# A minibinder against a winged helix-turn-helix regulator

## The starting design

The target was a winged helix-turn-helix transcriptional regulator from Pseudomonadota, possibly a single domain of it.

Target sequence: MIASLPPLACTGARLRRLTRRVTVFYEQYLRTVGLRLTQYSLLAHLELEPQPLQRLAEKLEMDRTTLTRGIKPLVAAGWIVQTPGADARQRLLALSPEGVELRARAREVWARAQLELEAVMDRDFVAELNLNLDAALLRLKPALPEDN

Starting binder: MSEAAREILEEARRVVESGDLSTEALRKLLRKVYKIFEKHTGMSYDEIVMDPMASRIIVEAMSVIREHKEAQQ

The predicted pose of the binder on its target:
């Protein structure tokens, strides 16, 4: 029997609690390929061709300092290649072939985790949750604003 | 997707036969892999990245190359 949740003060508190629980859930699976959820997310948004670090930051709505810290272990492991751009202060990021393979292995593991999440939470519930989350994102301005 | 898999694995075997397993050769192979997926399925890069079947095919292709490298030792 599942007890009721304690009262939560606001939407933000609910989101933070849910994020922690989902992260723990996915990381039980991602551990088998040696990745944390945030690391998989970084790899999933990278390309084979070099792209500016700022582009990745914008895609993920992360500040550059947090992103720079997050990529260090992935560069050290040889999964991400970091090179200077035309301006030596610009940093370009690309997946290595080993990084592409790791991302693909992680994707298979993630797919199994997603199926288990859908089994626990109900597939239709997860689908509706995702639609509501997307709708909320469209109604809120990006955390790192960018003009269209 | 079965046609894409066959063609991709054939390209991986050609890389092995060439003997050039450099990072540049592997990048060239992977560029071809994404083009082959697009040709047969119409998927974009982002769709390929998120597709479990495409990911399995990529893992298989890279395994062919890794196993050859290990056999050379």
């Amino acid at each position: 029997m599942i007890a009721s949740l304690p009262p939560l003060a606001c939407t933000g508190a609910r989101l933070r609690r849910l994020t922690r629980r989902v992260t723990v859930f996915y990381e039980q699976y991602l551990r088998t390929v040696g990745l944390r959820l945030t690391q998989y997310s970084l790899l999933a948004h990278l390309e084979l061709e070099p792209q500016p670090l700022q582009r990745l930051a914008e895609k993920l709505e992360m500040d550059r300092t947090t992103l720079t810290r997050g990529i260090k272990p992935l560069v050290a492991a040889g999964w991400i290649v970091q090179t200077p751009g035309a301006d030596a202060r610009q940093r370009l990021l690309a997946l290595s072939p080993e990084g592409v393979e790791l991302r693909a292995r992680a994707r298979e593991v993630w797919a199994r985790a997603q199926l288990e999440l859908e089994a626990v939470m109900d597939r239709d519930f997860v689908a509706e949750l995702n639609l509501n989350l997307d709708a909320a994102l469209l109604r809120l301005k990006p955390a790192l604003p960018e003009d269209n | 997707m079965s046609e894409a898999a066959r063609e991709i694995l054939e390209e991986a075997r050609r890389v092995v036969e060439s003997g050039d397993l450099s990072t540049e050769a592997l990048r060239k192979l992977l560029r071809k892999v994404y083009k082959i997926f697009e040709k047969h399925t119409g998927m974009s890069y982002d769709e390929i990245v998120m597709d479990p079947m495409a990911s399995r095919i990529i893992v298989e292709a890279m395994s062919v190359i890794r196993e050859h490298k290990e056999a050379q030792q």

All structures and binding outcomes here were computed, not measured.

The 73-residue binder presented three helices to the target. Helix 2 lay against target Leu48, Pro97 and Val100, helix 3 met target Glu47 and Arg103, and helix 4 ran along the target helix from Pro97 to Ala111. Each variant was made from, and compared with, the best design so far, called the parent. Edited residues always belong to the binder.

## The two ends of the interface

The first variant changed Thr23 to Gln and Pro52 to Leu, where the old residues rested on target Pro97 and Ala111, respectively. It was predicted to bind far more weakly, with no reliable placement on the target. Proline suits a helix's first turn, so losing it may have unsettled helix 4.

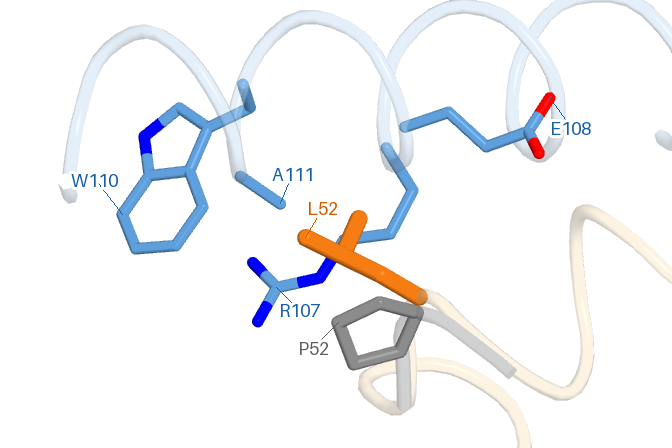
Pro52 to Leu on the parent's pose near target Arg107 and Ala111, with the old side chain gray, the new orange and target residues blue. Each close-up shows one of several predicted models, with close polar atoms joined by dashes; a bond that most other predictions lack is treated as absent in the text.

Arg31 to His and Ser55 to Thr altered a salt bridge to target Glu49 and packing on target Ala104 and Arg107. A much weaker binder was expected, and its position was uncertain. Histidine is mostly uncharged, and threonine's extra methyl may have crowded the helices.

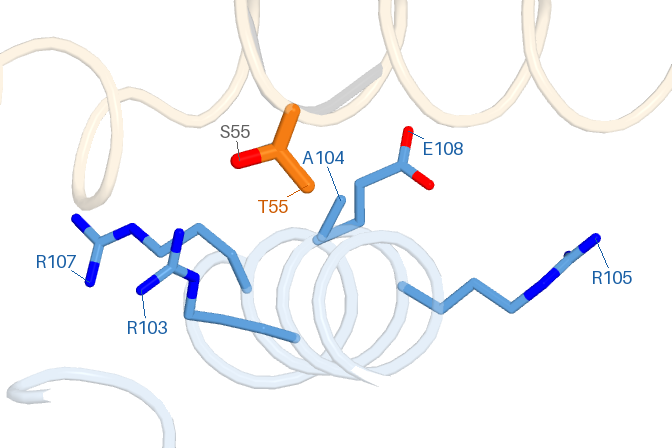
Ser55 to Thr, overlaid on the parent's pose, near target Ala104 and Arg107.

Next came Arg27 to Tyr, Met50 to Asp and Pro52 to Leu. Arg27 hydrogen-bonded to the backbone of target Leu48 and Leu95 and touched Pro97, while Met50 and Pro52 met target Arg107 and Ala111. Predicted binding was far weaker. Without a dependable pose, the loss could not be traced to one edit.

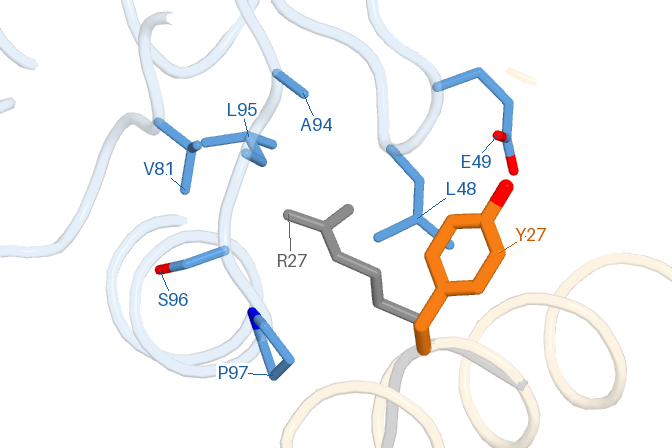
Arg27 to Tyr, overlaid on the parent's pose, near target Leu48, Leu95 and Pro97.

Leu9 to Met, in helix 1 and without steady target contact, accompanied Thr23 to Gln, beside target Pro97. This variant was predicted to bind more tightly and became the parent. Gln23 kept that packing and added a hydrogen bond to target Glu98, although Met50 stopped packing on target Arg107. The longer amide's reach plausibly helped, but an indirect effect of Met9 was not excluded.

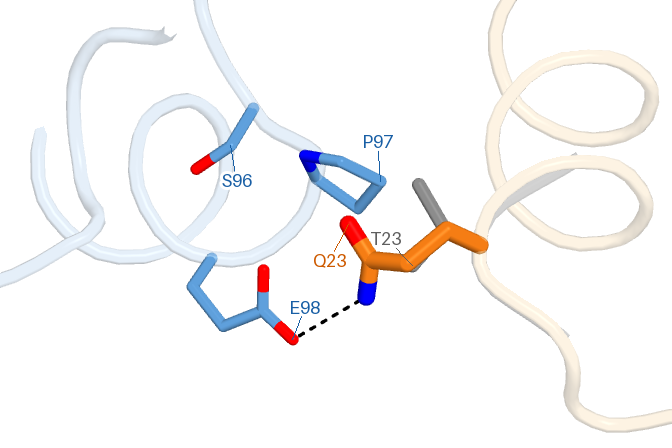
Thr23 to Gln beside target Pro97 and Glu98.

Met50 to Asp and Pro52 to Leu returned with Glu60 to Ala. Met50's backbone bonded to target Arg107, Pro52 touched target Ala111, and Glu60 had no lasting partner. The variant was expected to be a far weaker binder and lacked a clear pose. Changes around the start of helix 4 were the likelier cause.

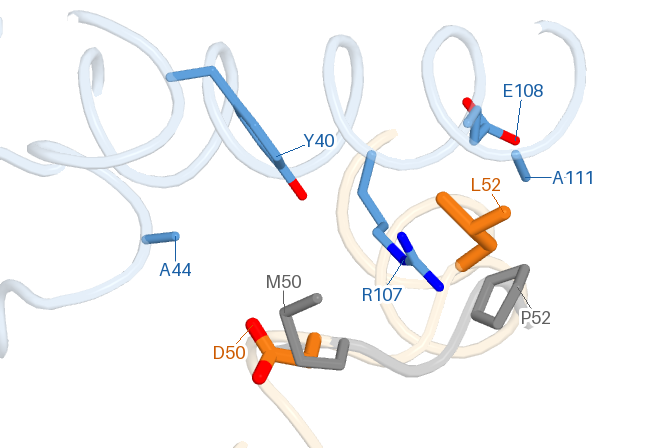
Pro52 to Leu and Met50 to Asp, overlaid on the parent's pose, near target Arg107 and Ala111.

## The central packing surface

Leu30 to Lys, Tyr34 to Lys and Met50 to Ala came together. Leu30 covered target Leu48, Pro97 and Val100; Tyr34 touched target Leu48 and hydrogen-bonded to Arg103; Met50's backbone held target Arg107. Much weaker binding was predicted, with no settled arrangement. Lysines probably suited neither the nonpolar patch nor the nearby arginine.

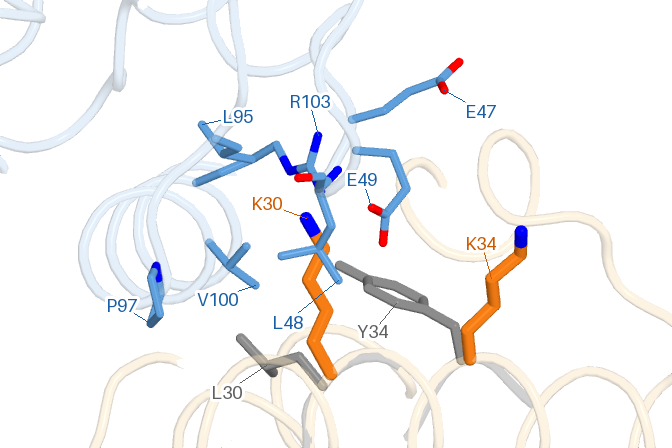
Leu30 to Lys and Tyr34 to Lys, overlaid on the parent's pose, near target Leu48, Val100 and Arg103.

Leu30 to Met, on the same patch, was combined with Pro52 to Val, at target Ala111, and Arg66 to Leu, at a salt bridge to target Glu101. This variant was predicted to bind far more weakly and could not be placed reliably. Altered packing or the missing charge could have been responsible.

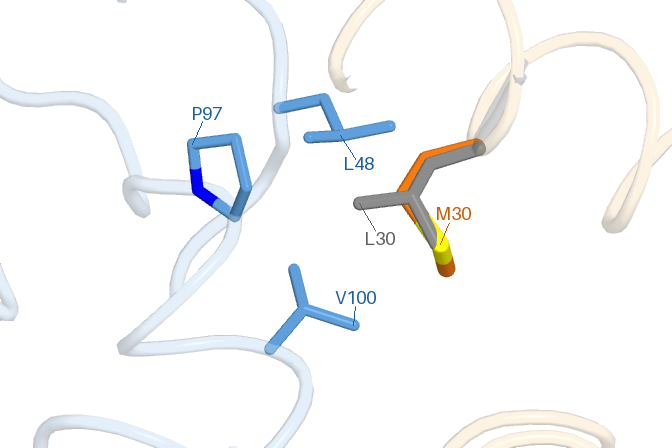
Leu30 to Met, overlaid on the parent's pose, near target Leu48, Pro97 and Val100.

Leu26 to Met, Asp51 to Asn and Val59 to Tyr followed. Leu26 lay on target Pro97, Asp51 grazed target Arg107, and Val59 packed on target Ala104 and Arg105. The expectation was a much weaker binder, of uncertain orientation. Tyrosine may have been too large where the helices met.

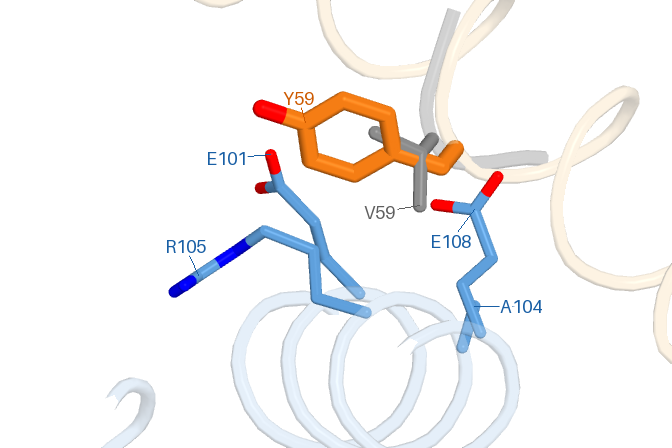
Val59 to Tyr, overlaid on the parent's pose, near target Ala104 and Arg105.

Val59 to Tyr, facing target Ala104 and Arg105, was then paired with Val49 to Gln, against target Arg103. Again the variant was predicted to bind far more weakly, without a trustworthy pose. Both edits enlarged a compact side chain, so crowding was plausible.

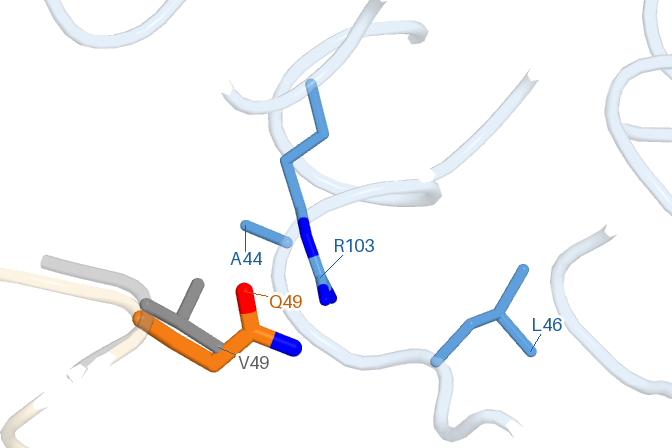
Val49 to Gln, overlaid on the parent's pose, near target Ala44 and Arg103.

## Helix 3 and its neighbors

Arg27 to His, Tyr45 to Trp and Met50 to Ile were tested together. Arg27 bonded to the backbone of target Leu48 and Leu95, and Met50 to target Arg107. Tyr45 packed on target Glu47 and hydrogen-bonded to Arg103 and the Leu46 backbone. A far weaker binder was expected, and no convincing pose emerged. Tryptophan lacks the hydroxyl that probably made Tyr45's bonds.

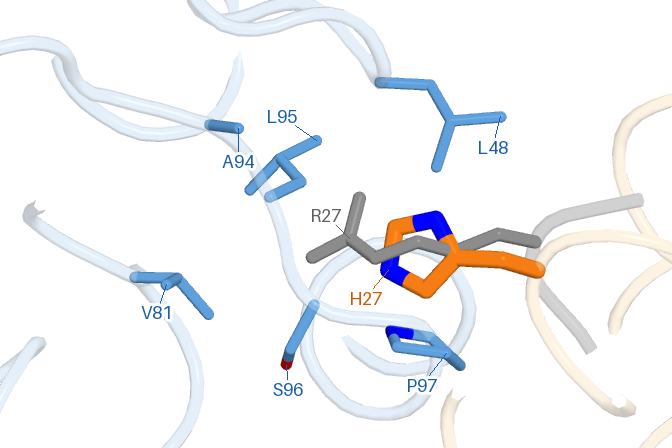
Arg27 to His near target Leu48, Leu95 and Pro97.

Leu26 to Val, on target Pro97, accompanied Tyr45 to Glu, amid target Leu46, Glu47 and Arg103. The pair was predicted to bind much more weakly. Val26 kept its contact and Arg27 gained packing on target Leu48, but Glu45 lost both hydrogen bonds. Glu45 and binder Asp46 now lay close to target Glu47, suggesting repulsion between acids.

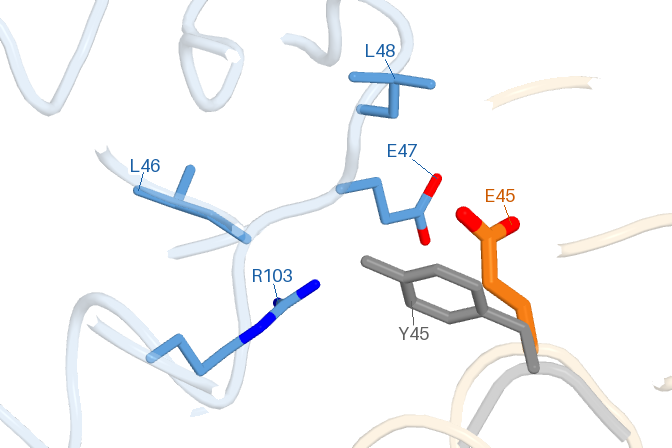
Tyr45 to Glu near target Leu46, Glu47 and Arg103.

Val49 to Leu and Arg56 to Gln changed residues packed on target Arg103 and Glu108, respectively. Binding was predicted to be far weaker, and the pose was doubtful. Leucine added bulk, while glutamine removed a positive charge beside an acid; either might have mattered.

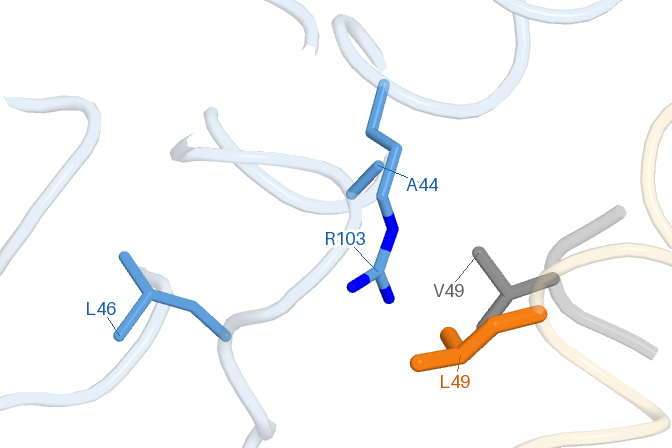
Val49 to Leu near target Ala44, Leu46 and Arg103.

## The polar rim and adjoining contacts

Asp51 to Ser, in the loop brushing target Arg107, came with Arg66 to Met, at the salt bridge to target Glu101. The variant was expected to be a much weaker binder, with no well-defined placement. Methionine's inability to pair with the acid offered a likely explanation.

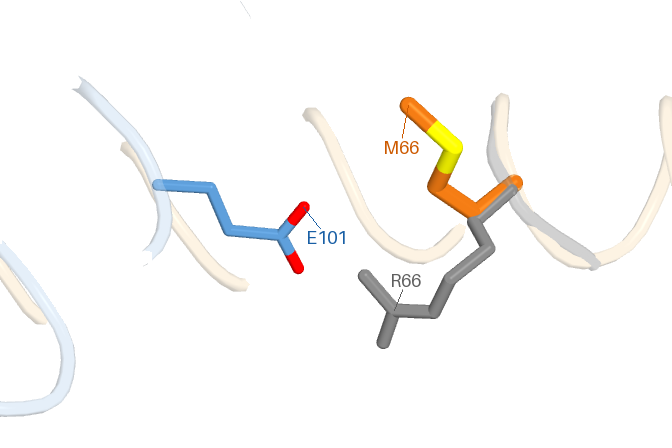
Arg66 to Met, overlaid on the parent's pose, near target Glu101.

Arg31 to Phe, Pro52 to Val and Arg56 to Gln affected contacts with target Glu49, Ala111 and Glu108, in that order. Far weaker binding was predicted, and the binder's location was unclear. Removing two arginines that faced glutamates may have compounded the loss of proline.

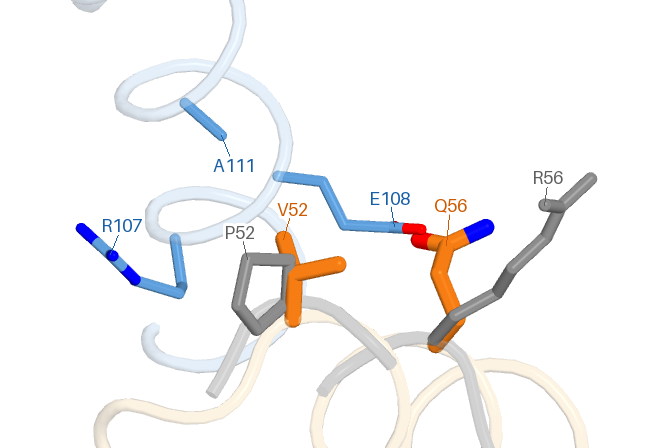
Pro52 to Val and Arg56 to Gln, overlaid on the parent's pose, near target Glu108 and Ala111.

Leu30 to Val, Arg31 to Gln and Pro52 to Arg changed the residues facing the target's Leu48 patch, Glu49 and Ala111. This combination was predicted to bind much more weakly and gave no credible pose. Reduced nonpolar coverage, a lost salt bridge and a positive charge near target Arg107 were all possible causes.

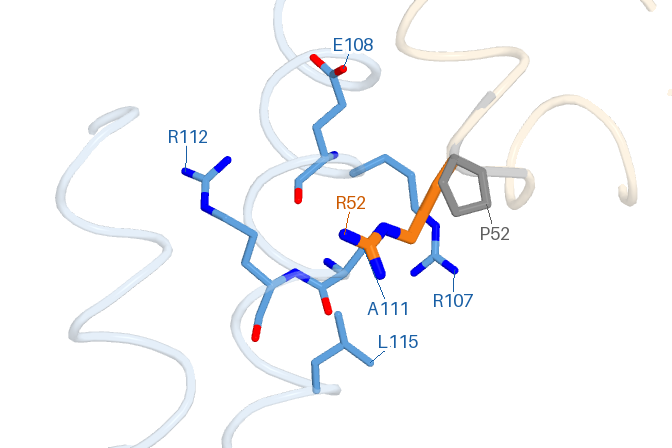
Pro52 to Arg, overlaid on the parent's pose, near target Arg107, Ala111 and Arg112.

Asp51 to Phe and Arg66 to Tyr replaced a glancing contact with target Arg107 and the salt bridge to target Glu101. The result was expected to be a far weaker binder, and its docking was unresolved. Like leucine and methionine, tyrosine at 66 supplied no positive charge, which may explain the loss.

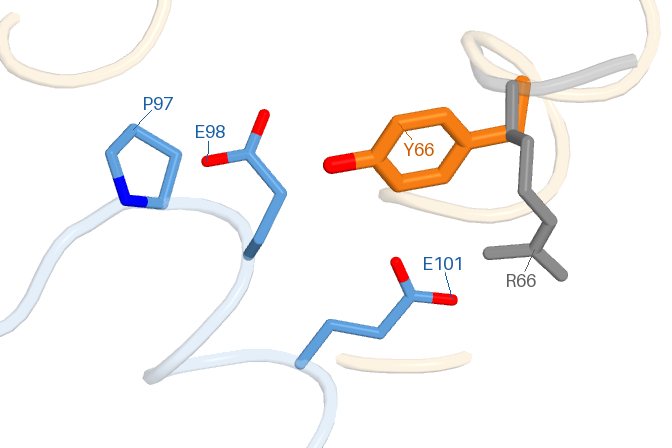
Arg66 to Tyr, overlaid on the parent's pose, near target Glu98 and Glu101.

Val49 to Leu, against target Arg103, was joined by Ile58 to Phe, against target Ala104. Predicted binding was much weaker, with no secure pose. Both larger side chains may have held the surfaces apart.

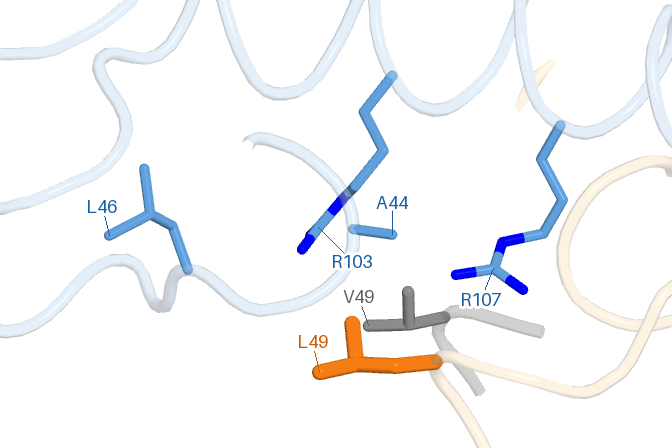
Val49 to Leu near target Ala44, Arg103 and Arg107.

Ile8 to Val, Arg27 to Tyr and Asp51 to Ser were made together. Ile8 had no steady target contact, Arg27 touched target Pro97 and bonded to the Leu48 and Leu95 backbone, and Asp51 skimmed target Arg107. The variant was predicted to bind more tightly and replaced the parent. Tyr27 traded the Leu48 hydrogen bond for packing and kept the other contacts. Val8 stayed off the interface, Ser51 remained marginal, and Met50 regained packing on target Arg107. The ring's nonpolar coverage may have helped, though no edit was isolated.

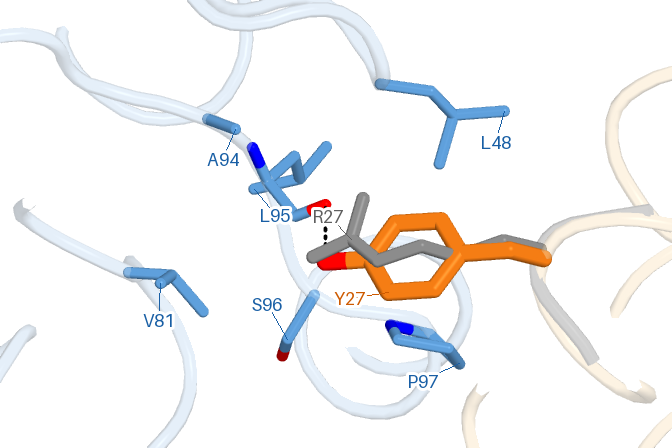
Arg27 to Tyr beside target Leu48, Leu95 and Pro97.

## The interface as a whole

The best design carried Ile8 to Val, Leu9 to Met, Thr23 to Gln, Arg27 to Tyr and Asp51 to Ser. It was expected to be a stronger binder than the start, and its interface was modelled with confidence.

Final binder: MSEAAREVMEEARRVVESGDLSQEALYKLLRKVYKIFEKHTGMSYDEIVMSPMASRIIVEAMSVIREHKEAQQ

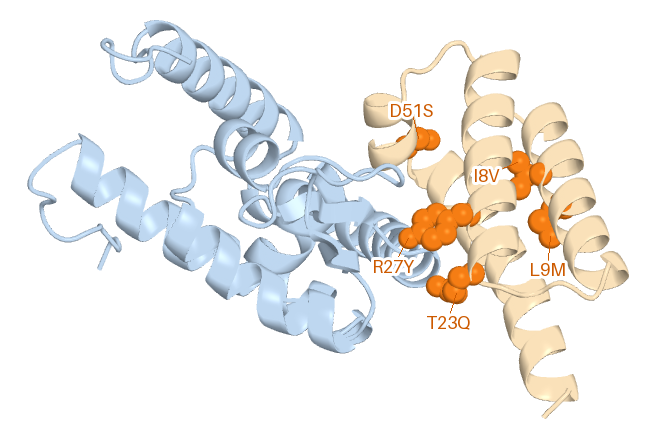
The final complex, with the target pale blue, the binder pale orange and side chains differing from the start as orange spheres.

Gln23, Tyr27 and Ser51 each also appeared in a variant predicted to bind far more weakly, which pointed toward their companion edits, especially Pro52 to Leu and Arg66 to Met. Because edits always came in groups, individual preferences remained inferences.

The predictions favored covering target Leu48, Pro97 and Val100 with binder Leu26, Tyr27 and Leu30, with Gln23 reaching target Glu98. They favored tyrosines at 34 and 45 for hydrogen bonds to target Arg103, and Met50 against target Arg107. Compact residues suited binder positions 49, 55, 58 and 59, with proline at 52 opening helix 4. Arginines at 31, 56 and 66 complemented target Glu49, Glu108 and Glu101. The changes to avoid were extra bulk near target Arg103 and Ala104, lysine on the nonpolar patch, an acid beside target Glu47, and loss of Pro52 or those three arginines.